The target is a TetR family transcriptional regulator from Pseudomonadota, and the sequence used may represent just one of its domains. The site was a stretch of helix and loop surface where nonpolar and aromatic side chains lay alongside charged ones. The binder was a helical miniprotein of 64 residues. Every structure and binding outcome described here came from computation, and none was measured.

Target sequence: MARPREFDENYVLQKALYLFWDKGYEATSLSDLLEATGLTKSSLYKAFESKEGLFRRVVDVYERDHLGFRKVALSKPTPRLITEALLQGTVRLHTGDNTPPGCLVTLAVLACSAEAQPLSEELSASRNDFERRLRERFESVKNAGPLPDGMTSSEAAALLSTLIQGLAVQAKGGATRRHLRQVVTTVLKSWPSEFSDVGKAYSGPKSLQKEPTLSER

Starting binder: MSILEQYMAEVQRLRDIGAEELAKPWAEVDFSQLDEEEAEELLARLRKLREALEAAAEAAEEEE

Co-folded model of the target and the binder:
Amino acid sequence: MARPREFDENYVLQKALYLFWDKGYEATSLSDLLEATGLTKSSLYKAFESKEGLFRRVVDVYERDHLGFRKVALSKPTPRLITEALLQGTVRLHTGDNTPPGCLVTLAVLACSAEAQPLSEELSASRNDFERRLRERFESVKNAGPLPDGMTSSEAAALLSTLIQGLAVQAKGGATRRHLRQVVTTVLKSWPSEFSDVGKAYSGPKSLQKEPTLSER
Amino acid sequence: MSILEQYMAEVQRLRDIGAEELAKPWAEVDFSQLDEEEAEELLARLRKLREALEAAAEAAEEEE
Repeated sequence: MARPREFDENYVLQKALYLFWDKGYEATSLSDLLEATGLTKSSLYKAFESKEGLFRRVVDVYERDHLGFRKVALSKPTPRLITEALLQGTVRLHTGDNTPPGCLVTLAVLACSAEAQPLSEELSASRNDFERRLRERFESVKNAGPLPDGMTSSEAAALLSTLIQGLAVQAKGGATRRHLRQVVTTVLKSWPSEFSDVGKAYSGPKSLQKEPTLSER
Repeated sequence: MSILEQYMAEVQRLRDIGAEELAKPWAEVDFSQLDEEEAEELLARLRKLREALEAAAEAAEEEE
């Protein structure tokens, strides 16, 4: 009987994930991958076809295992709660005790050779897709609480997407969880709560369903 | 009474005071995705919102 645990695809993907997350795509050599996974070159290529194929599988694992908090954040019932959950979860992800600093999707192929450009474009498309989903969610809960300073859903999604990338860069550069929590606290001080417009939006039971306008922020 | 039962009671109180549009996204929260601490925090935020809305309704009545 073969040794199934030595060829457990999930084990291999977790080892490769750590390397790519820590070192980036191009700085992770085939030799590094073989050493970390315990695979032969032929076994690795048989399972994943190429380093590029392995990396795509690793991105799928990263999204499945580490970005789940984003779905939970987007499910929160107000713009403020979405923003809190998203930013706080992002800081936890980027500064985890058992994971490399920063974000695989942000950093692994950010500045890269022409050869890696297709992967860089795929990751950029993934980030743009998340920004779109965030925009759509802010639009869908706009009646449950305000955004800052009359900010549109599109502007809020763009701002938070930019912040998420910046938090990843700072974490990779050695910024501590405490430092990045202070950045998030600063952002949240200017972000209105679900309570901010209650008095303005409410003039009595019959009028309670009139919504606050985002421009009042 | 479970956290979920308390939560749904608070959602109903929002509906009872006419805050149906505000209540709708709160009613749609999937508790199977939340641990106990997350559920408790969400319930606390919902109660605070409901209390604020009731206080605003009382202030509006007095202004009349």

In the starting model, the binder's Pro25, Trp26, Val29 and Leu42 gathered around the target's Pro77, with Trp26 also reaching Thr78 and Leu81. On the binder's third helix, Arg45 formed salt bridges with the target's Glu84 and Glu194, Lys48 and Leu49 lay against Phe195, and Leu53 met Val198.

Ala27Gly/Gln33Ile: predicted binding improved over the starting design. Binder position 27, in the second helix, had no lasting target contact as either alanine or glycine. In the following loop, Gln33 had only grazed the target's Val72, whereas Ile33 rested against it. The binder also shifted, bringing its Leu49 against the target's Glu194. A branched hydrocarbon suits a valine neighbor better than a polar amide does, making Ile33 the likelier contributor, although the edits were not tested separately. Both were carried forward.

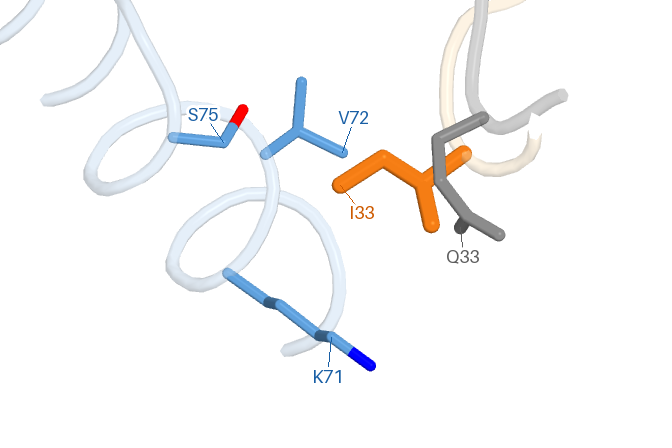
Gln33Ile near the target's Lys71, Val72 and Ser75, with the old side chain in gray, the new one in orange and target residues in blue. In every panel, a dashed line is a polar contact in that particular model; a bond that most other predictions lack is treated as absent in the text.

The Glu21Leu/Glu38Met mutation severely compromised predicted affinity relative to the best design so far, and the mutant could not be placed reliably on the target. Glu21, in the binder's second helix, had brushed the target's Asn143, while Glu38, in the third, had brushed Val72 and Lys76. Both edits put a nonpolar side chain in place of an acid near a polar target residue. That may have been a poor match, but such faint contacts hardly explained so large a drop.

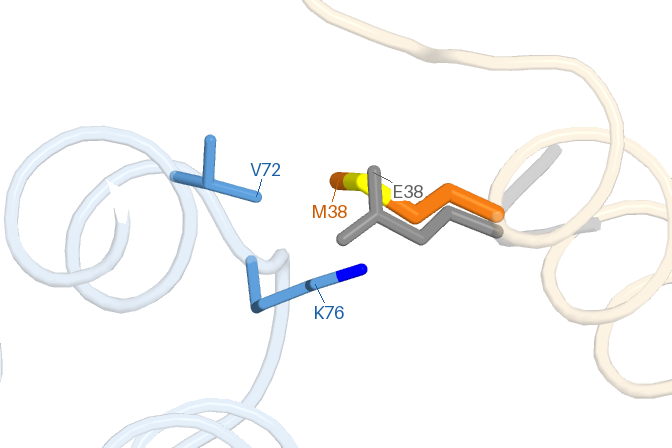
Glu38Met beside the target's Val72 and Lys76, with the mutant laid onto the earlier design's pose.

When Lys48Glu/Leu53Arg was introduced, the prediction was much looser binding than for the best design so far, with no dependable pose. Both positions belonged to the binder's third helix, where Lys48 had lain along the target's Phe195 and Leu53 against Val198 and Tyr202. Arginine presumably brought an unwelcome charge into that nonpolar contact. Glutamate at 48 also reversed a charge near the target's acidic Glu194, so either edit could have contributed.

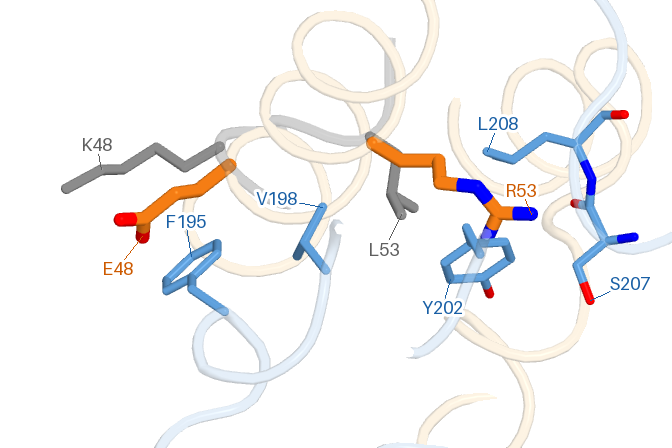
Leu53Arg and Lys48Glu overlaid on the earlier pose, with the target's Phe195, Val198 and Tyr202.

Mutant Gly18Asp/Arg45Ile was predicted to be strongly affinity-lowering, and its position on the target became uncertain. The binder's Gly18, in a loop, had made only glancing contact with the target's Gln209. Arg45 had touched Leu81 and paired with both Glu84 and Glu194, despite lying near the like charge of Arg80. Isoleucine cannot form salt bridges, and their loss was the most obvious explanation. Replacing a flexible loop glycine might also have strained the binder.

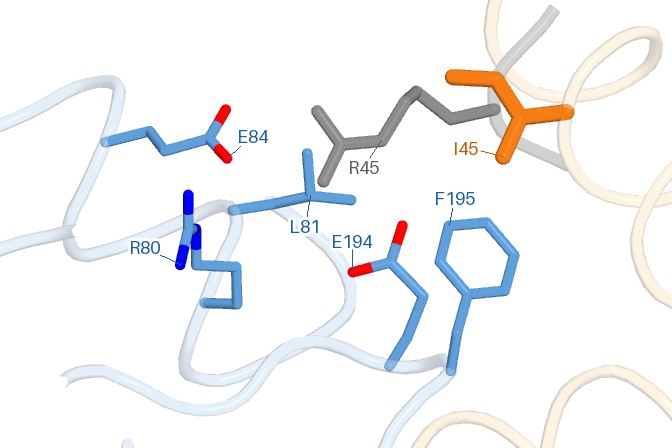
Arg45Ile superimposed on the earlier pose, among the target's Arg80, Leu81, Glu84, Glu194 and Phe195.

Applied to the best design so far, Leu42Arg/Leu53Lys heavily disfavored binding in the prediction and left no trustworthy pose. These leucines of the binder's third helix had covered separate patches of the target, Leu42 at Pro77 and Leu53 at Val198 and Tyr202. Burying a charge without a partner is costly, and both edits risked it. Position 53 had now been made basic in two mutants with the same result, though never on its own.

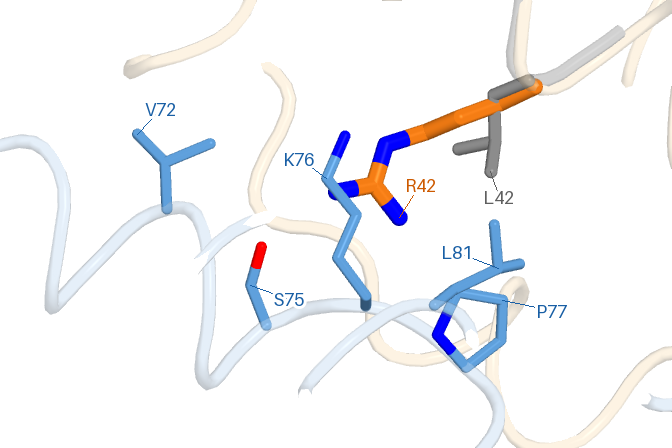
Leu42Arg placed on the earlier pose, near the target's Lys76, Pro77 and Leu81.

Pro25Ala/Trp26Tyr: computed binding improved over the best design so far. Both residues, in the binder's second helix, kept their partners, with Ala25 on the target's Pro77 and Tyr26 across Pro77, Thr78 and Leu81. Elsewhere, the binder's Glu21 settled against Asn143, while Arg45 left Leu81 and Leu49 left Glu194. The contacts gave no clear reason for the gain. Tyrosine preserved a broad aromatic face, and alanine may have eased the backbone constraints of proline. Both edits were kept, joining Gly27 and Ile33 in the basis for the next mutant.

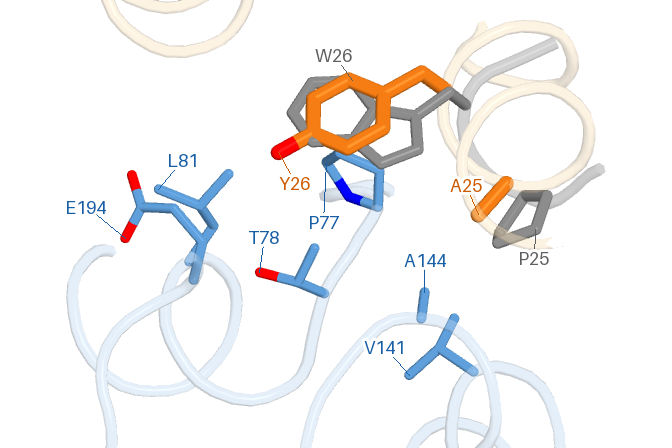
Trp26Tyr and Pro25Ala with the target's Pro77, Thr78 and Leu81.

The Ala19Tyr/Glu20Asp mutation reduced predicted affinity compared with the best design so far. Neither binder position had been in regular contact with the target. Tyr19, in a loop, now reached the target's Pro205, and Asp20, at the start of the second helix, still touched nothing consistently. Meanwhile the binder's Leu53 lost its hold on Tyr202. The new peripheral contact may have come at the expense of a more useful one.

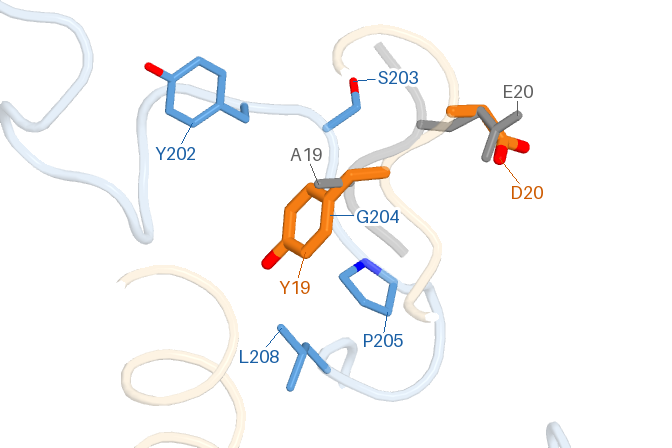
Ala19Tyr and Glu20Asp near the target's Tyr202, Pro205 and Leu208.

With Lys48Ser/Ala52His introduced, modelled binding stayed about level with the best design so far. In the binder's third helix, Ser48 still met the target's Phe195, as lysine had. Ala52 had touched both Phe195 and Val198, whereas His52 retained only Phe195. A long, positive side chain therefore seemed dispensable at 48, at least alongside His52. The earlier drop with Glu48 more likely reflected its negative charge or the accompanying Arg53. These edits were not retained.

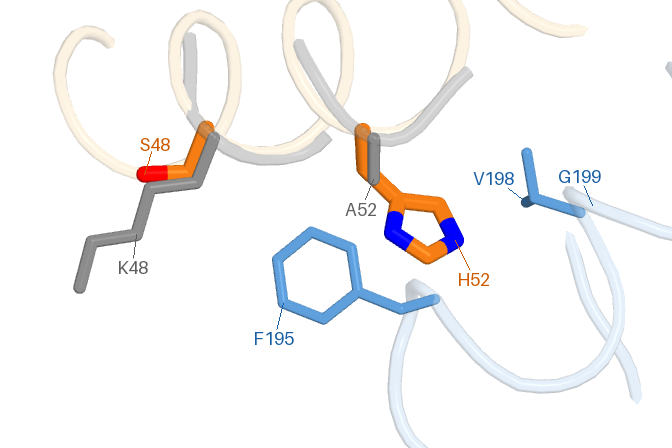
Ala52His and Lys48Ser beside the target's Phe195, Val198 and Gly199.

Mutant Glu21Ile/Ile33Thr was classed by the prediction as sharply affinity-lowering, and no convincing pose emerged. In the best design so far, the binder's Glu21 lay against the target's Asn143, and Ile33 against Lys71 and Val72. Threonine offered that patch less hydrocarbon surface, while isoleucine at 21 faced an amide with no polar group of its own. This echoed the mutant carrying Leu21 and suggested a preference for polarity there, although each had a second edit.

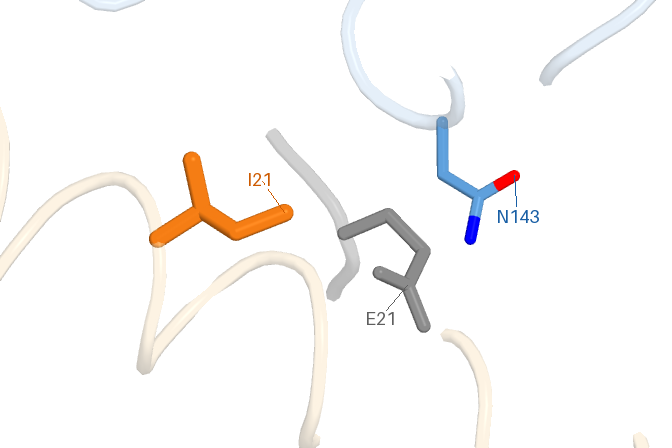
Glu21Ile next to the target's Asn143, with the mutant superimposed on the earlier pose.

Applied to the best design so far, Leu22Val/Ala57Val was computed to disfavor binding. Leu22, in the binder's second helix, had rested on the target's Ala144, but the shorter valine only skimmed Ala144 and Tyr202. In the third helix, Ala57 had touched Tyr202, and Val57 made no persistent target contact. Both positions thus lost packing. Valine branches close to the backbone and is less comfortable in helices than leucine or alanine, which may have added to the cost.

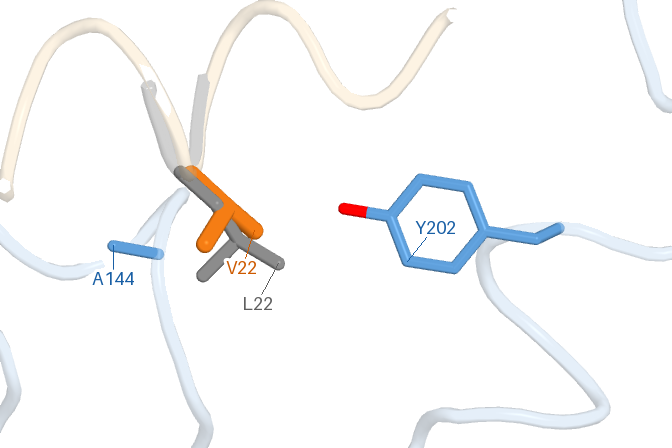
Leu22Val with the target's Ala144 and Tyr202.

Ala25Phe/Glu54Phe: predicted binding deteriorated greatly versus the best design so far. The binder's Ala25 had sat on the target's Pro77, but Phe25 lay against Val141, Asn143 and Ala144 instead. Position 54, in the third helix and previously free of the target, now reached Leu208 and Leu214. The binder shifted, and its Ile33 lost Lys71. Since proline and alanine had both fitted against Pro77, phenylalanine was probably too bulky for that spot, and the new hydrophobic contacts did not compensate.

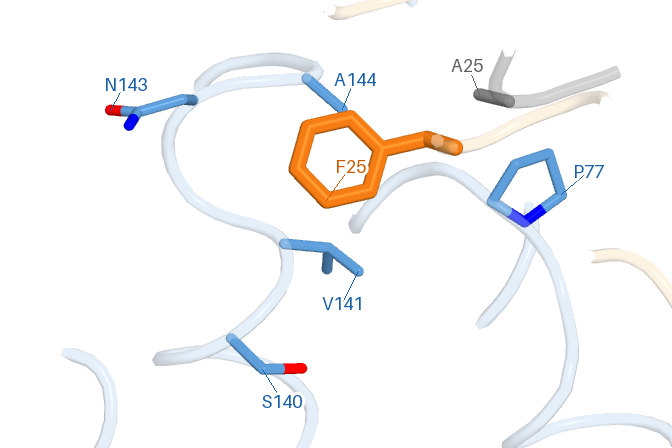
Ala25Phe with the target's Pro77, Val141, Asn143 and Ala144.

The Leu34Tyr/Ala56Tyr mutation weakened predicted affinity relative to the best design so far. The binder's loop residue Leu34 had lightly touched the target's Val72, Ser75 and Lys76, whereas Tyr34 pressed against Val72 and Lys76 and hydrogen-bonded to Ser75. In the third helix, Tyr56 added Val198 and Gly199 to alanine's contact with Tyr202. As the pose shifted, the binder's Gly18 backbone hydrogen-bonded to Ser203 and Leu22 met Ala201, but Ala52 lost Val198. The richer contacts did not account for the outcome, though the large rings may have pushed the binder into a poorer overall fit.

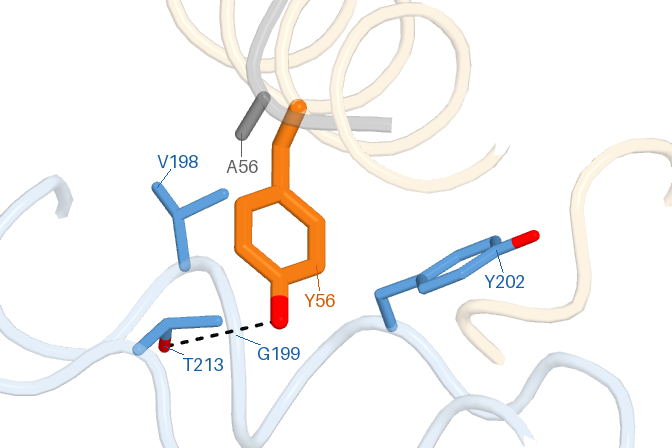
Ala56Tyr beside the target's Val198, Gly199 and Tyr202.

Introducing Tyr26His/Glu54Asp gave looser modelled binding than the best design so far. The binder's Tyr26 had spanned the target's Pro77, Thr78 and Leu81, but His26 held only Pro77. Position 54 stayed clear of the target with either acid. The binder's Leu22 gained Ala201 and Arg45 regained Leu81, while Ala52 lost Val198. Tryptophan and tyrosine had each covered the whole patch, so the smaller, more polar histidine was the likelier cause, although aspartate could also have destabilized the third helix.

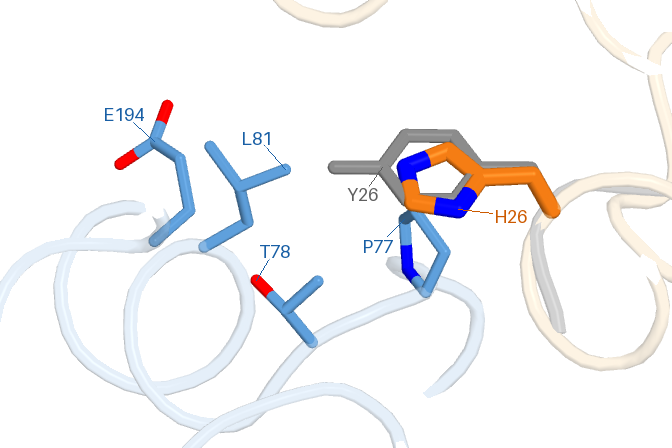
Tyr26His with the target's Pro77, Thr78, Leu81 and Glu194.

Mutant Glu38Tyr/Glu61Asp was predicted to be markedly affinity-lowering against the best design so far. Both edits lay in the binder's third helix. Position 38 traded a faint contact with the target's Val72 for an equally faint one with Lys76, and position 61 lost its slight touch on Leu214. The larger changes came elsewhere. Tyr26 gained a hydrogen bond to Glu194 and Arg45 leaned onto Leu81 and Phe195, but Arg45 lost its salt bridge to Glu84 and Ile33 lost Lys71. The broken bridge was a plausible cause, consistent with the Ile45 mutant.

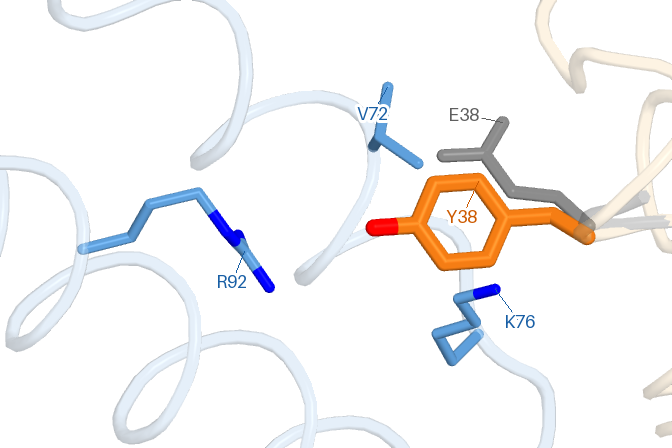
Glu38Tyr near the target's Val72, Lys76 and Arg92.

Applied to the best design so far, Ile33Leu/Ala56Lys was roughly binding-neutral in the prediction. The binder shifted, and its Leu33 kept the target's Lys71 but lost Val72. Lys56 gave up alanine's contact with Tyr202 and only grazed Val198 and Gly199. Position 33 apparently accepted another sizeable aliphatic residue, and a flexible lysine may have been easier to accommodate at 56 than tyrosine. Neither edit was carried forward.

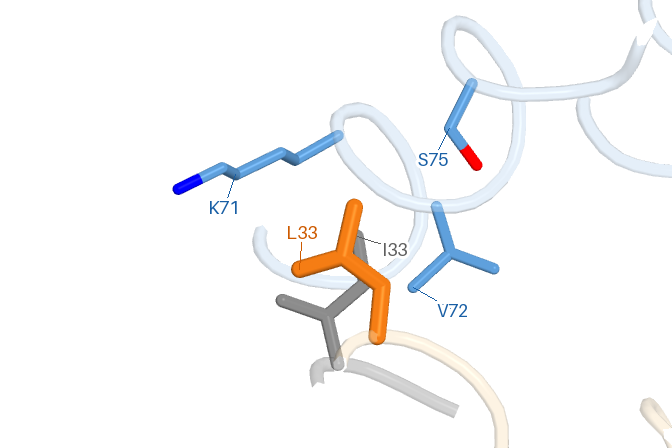
Ile33Leu with the target's Lys71, Val72 and Ser75.

The best design overall was the one carrying Pro25Ala/Trp26Tyr/Ala27Gly/Gln33Ile. Its predicted binding was far better than that of the starting design, and its interface was modelled with confidence.

Final binder: MSILEQYMAEVQRLRDIGAEELAKAYGEVDFSILDEEEAEELLARLRKLREALEAAAEAAEEEE

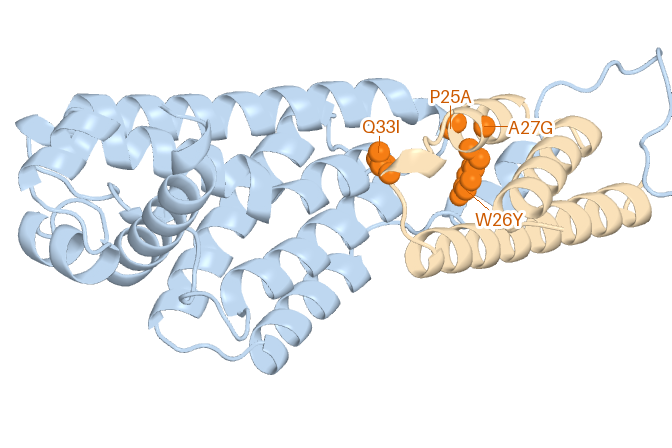
The final complex, with the target in pale blue, the binder in pale orange and the side chains that differ from the start as orange spheres.

Because the edits came in pairs, the preferences of single positions remained inferences. Around the target's Pro77, the predictions favored a small residue at binder position 25, tyrosine at 26 extending over Thr78 and Leu81, and nonpolar support from Val29 and Leu42. They favored isoleucine or leucine at 33 by Lys71 and Val72, glutamate at 21 by Asn143, and leucine at 22 on Ala144. Along the third helix, they favored Arg45 bridging Glu84 and Glu194, followed by Leu49, Ala52, Leu53 and Ala57 over the target's Phe195, Val198 and Tyr202, with some latitude at 48, 52 and 56. They argued against charge at 42 or 53, replacing Arg45 or the glutamates at 21 and 38, and adding large aromatic rings at the margins, where extra contacts repeatedly came with weaker predicted binding.